# Substitutions in a minibinder against a Sulfolobaceae SarA/SarZ/Rot-like helix-turn-helix protein

Target sequence: MKENYRVLSETEQYILLYLISVKEGVAVKEIYEEMKLSPNAVTLAVNKLINEGILIEKREEVFPRRRLVYLSEKGKKIAQLLLQVQEIMKGNQ

Starting binder sequence: DKEEIKEIAKQELGRDLSKDELFEALKIILKEIYGVDEEIIYIVFGGMSKDQQKKLLKSLLNQ

Predicted starting complex, target first:
Amino acid sequence: MKENYRVLSETEQYILLYLISVKEGVAVKEIYEEMKLSPNAVTLAVNKLINEGILIEKREEVFPRRRLVYLSEKGKKIAQLLLQVQEIMKGNQ
Amino acid sequence: DKEEIKEIAKQELGRDLSKDELFEALKIILKEIYGVDEEIIYIVFGGMSKDQQKKLLKSLLNQ
Repeated sequence: MKENYRVLSETEQYILLYLISVKEGVAVKEIYEEMKLSPNAVTLAVNKLINEGILIEKREEVFPRRRLVYLSEKGKKIAQLLLQVQEIMKGNQ
Repeated sequence: DKEEIKEIAKQELGRDLSKDELFEALKIILKEIYGVDEEIIYIVFGGMSKDQQKKLLKSLLNQ
């Protein structure tokens, strides 16, 4: 394992927290519209997370054949921990 | 043994720890008490500030 571990950006954290809450595939557009985030920032974050195996992208098999983003098994573990951290930080503020 | 680890961490929080010392303590608690993989610990918690790490560690020790 490399000495310099990768850390999540704030945008990436928001994306993972959103996806664990819906438990379904969503289009990138739905992510940045629902979360009210920059489309460019969300697109870059999603692509990075896919490249690292945290997210999975699939195209729907039926019309309109949207490109949907899902949590991988690794992504689910990370998102669940983020949810616990959010609860801890909220309770202390 | 788990209770001993928690007590040691509580005692260490009474000192003015550096950020590296805080993260190491947090990592030990998450690994030994909560069974979290080290890679995931770094991904989720590695970018936290010193204050965030301290707040989180205090919360974990009070459960």

The target is a SarA/SarZ/Rot-like helix-turn-helix transcriptional regulator from Sulfolobaceae, and the binder has 63 residues. The site joins a target loop, Tyr5 to Leu8, to a helical face running from Lys74 to Asn92, with target Glu52 and Ile54 alongside. Ile78, Leu81, Leu82, Val85, Ile88 and Met89 make that face largely hydrophobic. Binder helix 3 meets the loop and the Lys74 end of the face, while helix 4 covers the other end.

All structures and outcomes here are computed, and none has been measured. Each step is compared with the template, the best design up to that point.

## Contacts along helices 3 and 4

Step 1 changes binder Tyr42 to Arg, which in silico should greatly lower affinity for the target. Tyr42 rests against target Tyr5, whereas the variant cannot be placed reliably on the target. The pairing of the two aromatic rings may therefore matter.

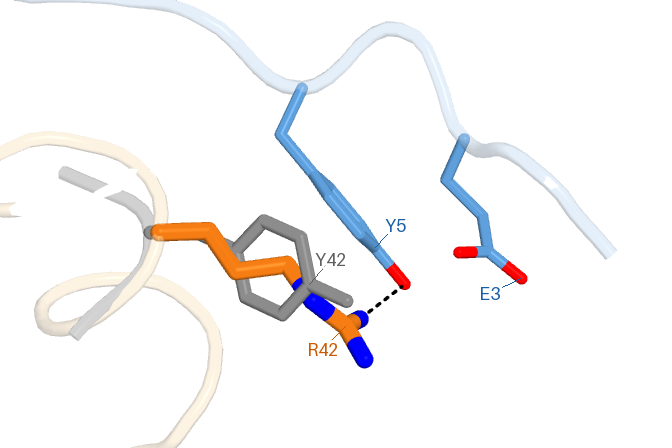
Tyr42 to Arg near target Glu3 and Tyr5, with the old side chain gray, the new one orange and target residues blue. The close-ups each come from a single predicted structure, whose polar contacts are dashed; the text goes by what most predictions agree on, which may be fewer bonds.

Step 2 combines Met48 to Ile with Lys55 to Gly, and by the model's reckoning the variant is a far weaker binder than the template. Met48, in a binder loop, touches target Val85, and Lys55 in helix 4 touches target Met89. The variant has no dependable pose, and neither substitution can be blamed alone.

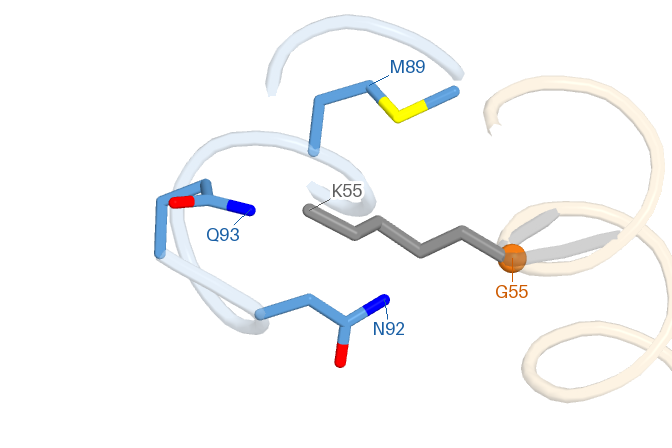
Lys55 to Gly, laid onto the template's pose, near target Met89, Asn92 and Gln93.

If Ile40 to Thr is engineered into the binder, as in step 3, the target is expected to find it a looser partner. Ile40 lies against target Lys77 and Ile78. The smaller, polar threonine probably covers this patch less well, although its modelled placement is too uncertain to show this.

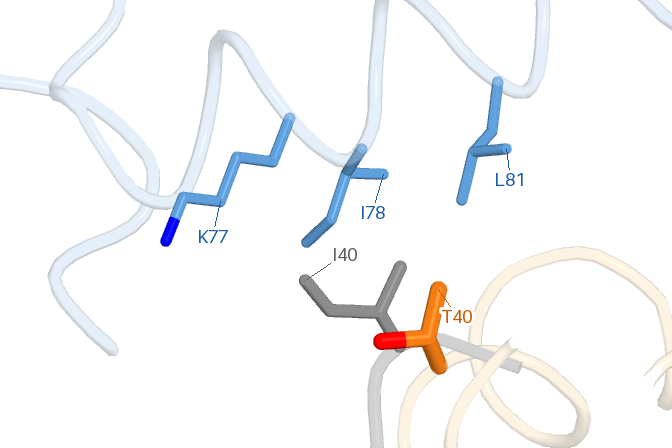
Ile40 to Thr beside target Lys77, Ile78 and Leu81.

With Ile43 to Arg and Lys55 to Ile together in step 4, the predicted interaction is reinforced. Ile43 contacts target Leu8 and Ile78 and shares a backbone hydrogen bond with Leu8. Arginine gives up Ile78 but keeps its hold on Leu8, reaches target Tyr5 and Ile54, and forms a salt bridge with target Glu52. It also hydrogen-bonds to the backbone of target Arg6, bringing two positive charges close together.

Binder position 55 trades target Met89 for Asn92, while binder Val44 and Met48 lose contact with target Ile78 and Val85, respectively. The gain cannot be assigned to either substitution, and both enter the template.

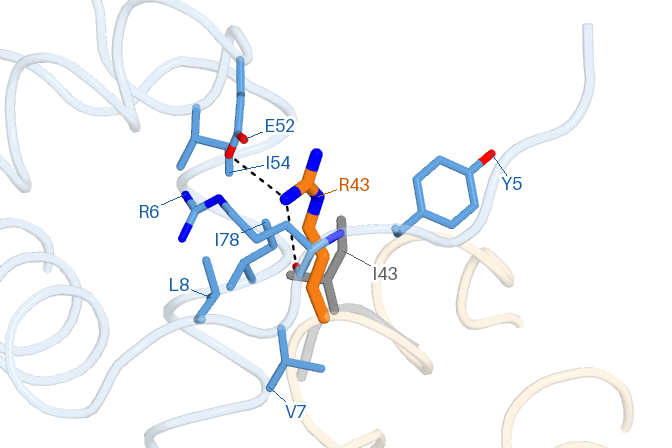
Ile43 to Arg among target Tyr5, Arg6, Leu8, Glu52, Ile54 and Ile78.

## The ends of the helical face and the binder loop

In silico, step 5, binder Gln52 to Ser, should leave affinity about the same. The shorter serine only grazes target Met89, which glutamine lies against. Binder Ile55 picks up a contact with that methionine and may compensate. The template keeps Gln52.

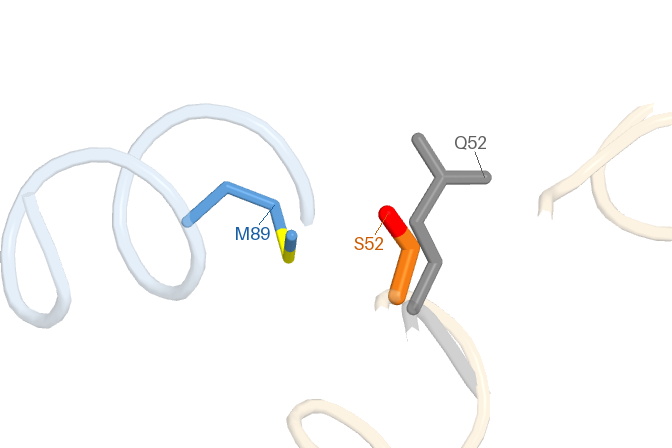
Binder Gln52 to Ser beside target Met89.

The model rates the Glu39 to Arg variant of step 6 a much weaker binder than the template. Glu39 touches target Tyr5 and forms a salt bridge with target Lys74. No trustworthy pose emerges for the variant, but replacing that attraction with repulsion between positive charges is a likely cause.

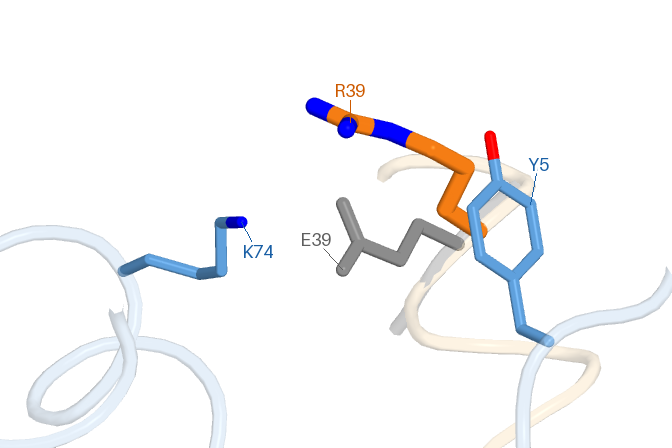
Glu39 to Arg, laid onto the template's pose, near target Tyr5 and Lys74.

With Ile55 to Asn in step 7, the target is predicted to find the binder an essentially unchanged partner. Asparagine lets go of target Asn92 and only brushes Met89. Helix 4 loses other packing at target Ile88 and Met89, but binder Ser59 gains a hydrogen bond to Asn92 and binder Gln63 reaches Ile88. These exchanges may balance, and Ile55 stays.

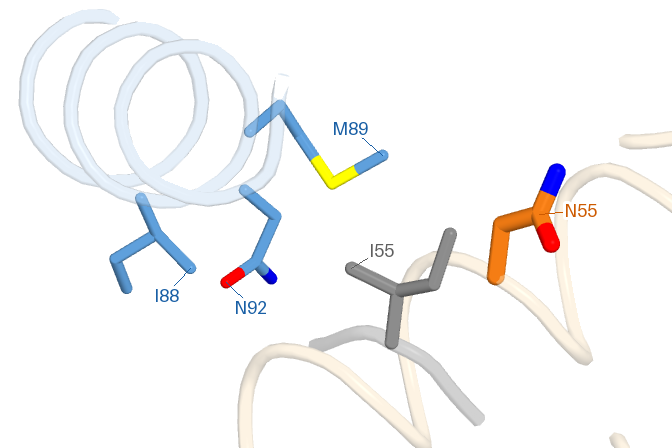
Ile55 to Asn near target Ile88, Met89 and Asn92.

Due to Gly47 to Tyr in step 8, the modelled interaction is severely undermined. The loop glycine hardly reaches target Val7, while tyrosine settles against it, and binder Ser59 loses target Ile88. The contacts do not explain so large a loss. The loop may need a backbone conformation that glycine adopts more easily.

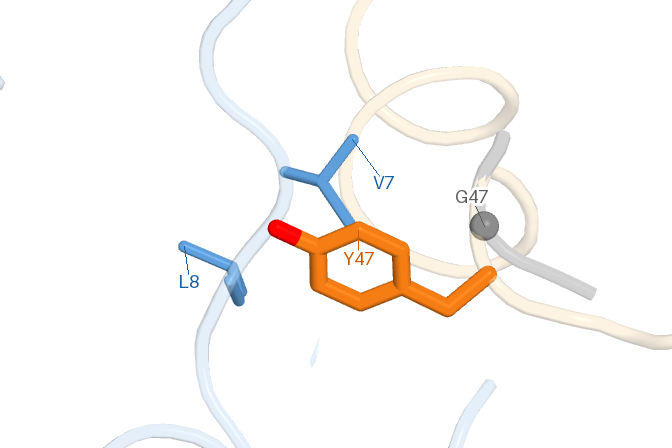
Gly47 to Tyr beside target Val7 and Leu8.

Step 9, Glu39 to Gln, should lower affinity in silico. Glutamine still touches target Tyr5, but a hydrogen bond replaces the salt bridge to target Lys74. Because the two side chains are similar in size, the loss points to the negative charge itself.

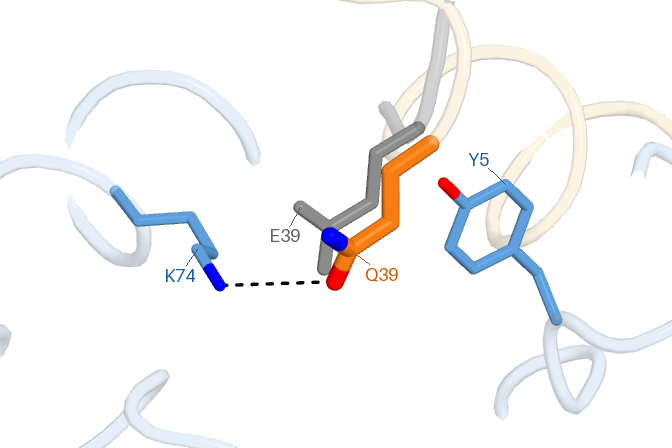
Glu39 to Gln beside target Tyr5 and Lys74.

## Around target Leu8 and Met89

By the model's reckoning, the Arg43 to Phe variant of step 10 is a stronger binder than the template. The salt bridge to target Glu52 goes, as does the like-charge pairing with target Arg6. The ring sits among target Arg6, Leu8, Glu52, Ile54 and Ile78, and the residue's backbone hydrogen-bonds to the backbones of Arg6 and Leu8. Binder Met48 also regains target Val85. A neutral aromatic group seems to suit this partly hydrophobic pocket, and Phe43 joins the template.

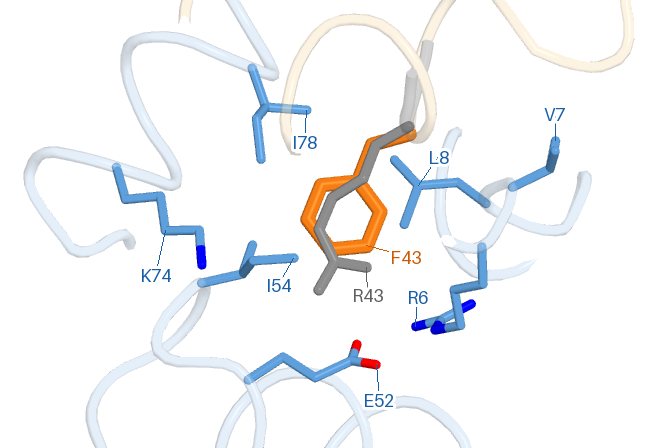
Arg43 to Phe among target Arg6, Leu8, Glu52, Ile54 and Ile78.

If Ile55 to Met is introduced, as in step 11, the target is expected to find the binder a far looser partner. In this template Ile55 touches target Met89 and Asn92, and methionine does the same. Binder Phe43 loses target Glu52 and binder Met48 gains Met89, but these small shifts leave the size of the drop unexplained.

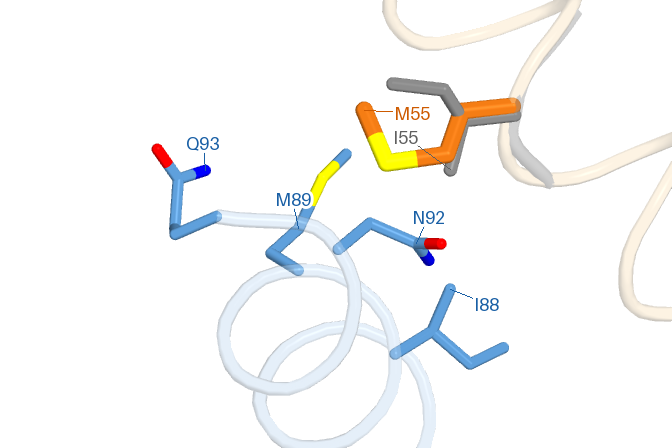
Ile55 to Met near target Ile88, Met89, Asn92 and Gln93.

Due to Leu56 to Val in step 12, the computed interaction is reinforced. Leucine presses against target Ile88 and Met89, whereas valine scarcely reaches them, so added contact is not the explanation. The smaller side chain may let helix 4 settle more comfortably. Val56 is carried forward.

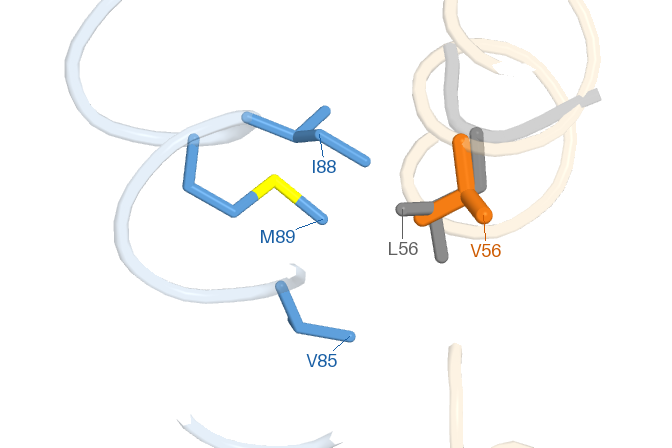
Leu56 to Val near target Val85, Ile88 and Met89.

In silico, returning Phe43 to Arg in step 13 should lower affinity. The salt bridge to target Glu52 comes back, but so does the like charge near target Arg6, and packing on target Ile78 is lost. As in step 10, the ring's fit appears to outweigh the ion pair.

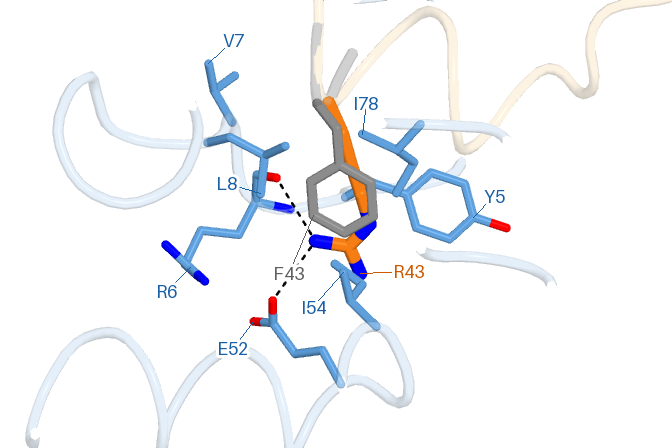
Phe43 to Arg among target Tyr5, Arg6, Leu8, Glu52, Ile54 and Ile78.

## Helix 1 and the contact face of helix 3

The model judges the binder Glu7 to Ala variant of step 14 about as good a binder as the template. Neither side chain at this helix 1 position makes lasting contact with the target, which fits the neutral result. Glu7 is retained.

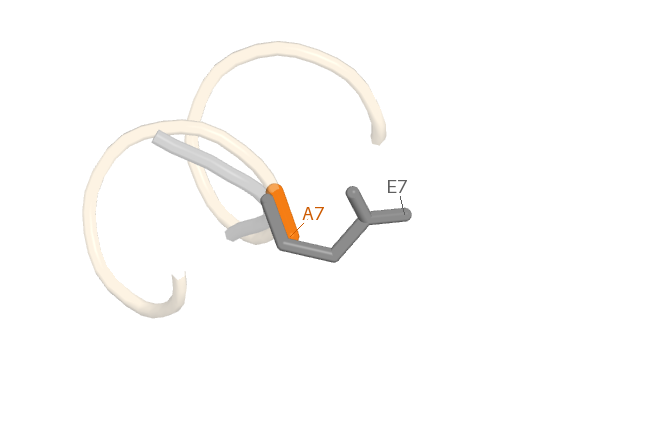
Binder Glu7 to Ala, with no target residue close enough to be drawn.

With Glu39 to Val in step 15, the target is predicted to find the binder a looser partner. Valine still touches target Tyr5 but cannot pair with target Lys74, and binder Phe43 loses its contact with target Glu52. As with glutamine, the missing charge is the likely cost.

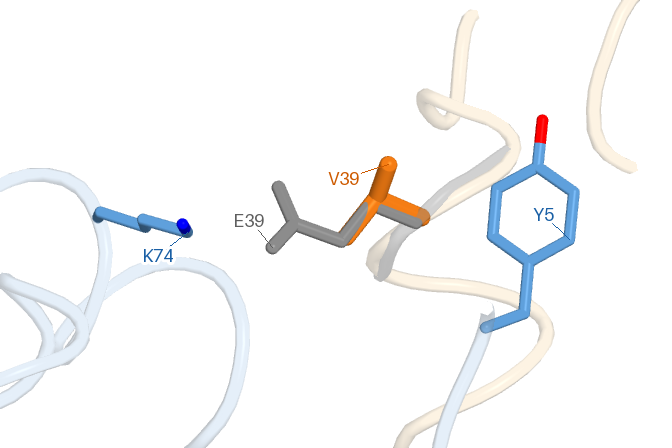
Glu39 to Val beside target Tyr5 and Lys74.

Phe43 to Ser, in step 16, undermines the predicted interaction. Serine still touches target Leu8 and hydrogen-bonds to the target loop, but the packing on target Arg6, Glu52, Ile54 and Ile78 disappears. Hydrogen bonds apparently cannot stand in for filling the pocket.

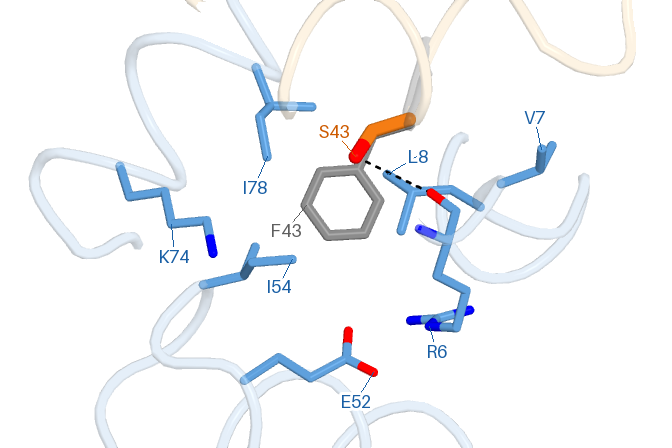
Phe43 to Ser among target Arg6, Leu8, Glu52, Ile54 and Ile78.

Step 17 applies Tyr42 to Arg to the current template, and in silico it should sharply lower affinity. Arginine keeps the contact with target Tyr5 and adds a hydrogen bond to it. However, binder Glu38 and Glu39 both lose Tyr5, and Phe43 loses its backbone hydrogen bond to target Arg6. Together with step 1, this suggests that Tyr42 helps seat the target loop against helix 3.

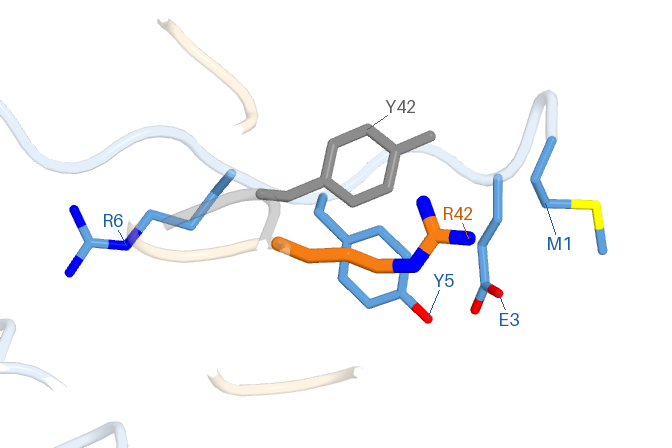
Tyr42 to Arg near target Met1, Glu3, Tyr5 and Arg6.

By the model's reckoning, the Phe43 to Tyr variant of step 18 binds about as well as the template. Tyrosine preserves the backbone hydrogen bonds and most of the ring contacts, exchanging packing on target Glu52 for a hydrogen bond. That bond may only repay the cost of taking a hydroxyl out of water. Phe43 stays.

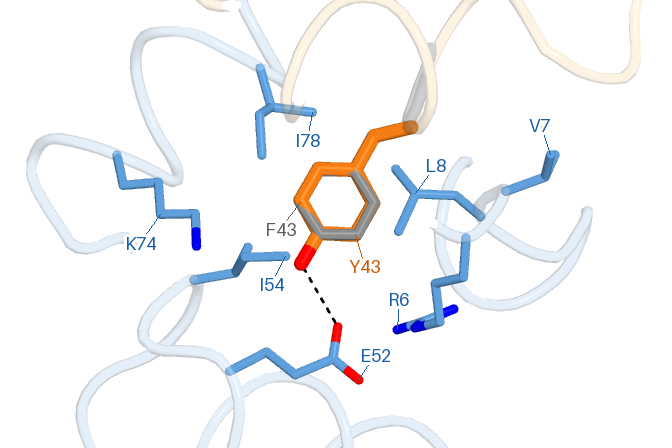
Phe43 to Tyr among target Arg6, Leu8, Glu52, Ile54 and Ile78.

## The interface as a whole

Best design overall: DKEEIKEIAKQELGRDLSKDELFEALKIILKEIYGVDEEIIYFVFGGMSKDQQKIVLKSLLNQ

This design differs from the start by Ile43 to Phe, Lys55 to Ile and Leu56 to Val. It is predicted to bind far better, and its interface is modelled with confidence.

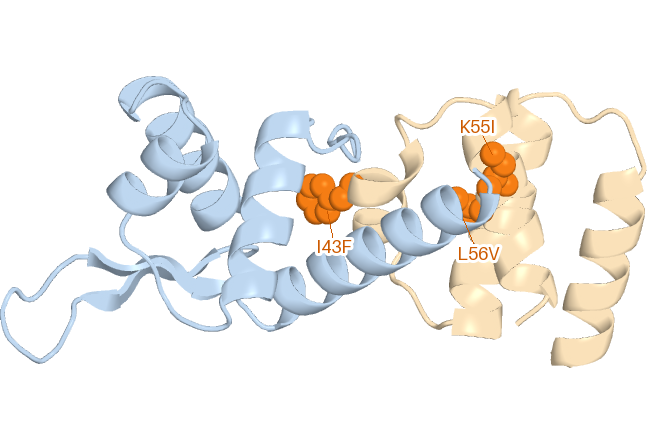
The final complex, with the target pale blue, the binder pale orange and side chains that differ from the start as orange spheres.

The predictions favor a binder anchored by helix 3. It carries an aromatic ring, Phe or Tyr, at position 43 between target Leu8, Ile54 and Ile78, with its backbone bonded to the target loop. It also has a negative charge at 39 for target Lys74, tyrosine at 42 against target Tyr5, and hydrophobic isoleucine at 40. Binder Val36, Val44, Phe45 and Met48 cover target Leu81, Leu82 and Val85, although none is tested alone. On helix 4, the predictions prefer valine to leucine at 56 and accept Gln or Ser at 52 and Ile or Asn at 55.

The predictions disfavor removing or reversing the charge at binder position 39, as well as threonine at 40, arginine at 42, arginine or serine in place of the ring at 43, tyrosine in place of Gly47, and methionine at 55. An added contact does not by itself improve predicted binding, so each side chain is best judged together with its effect on its neighbours.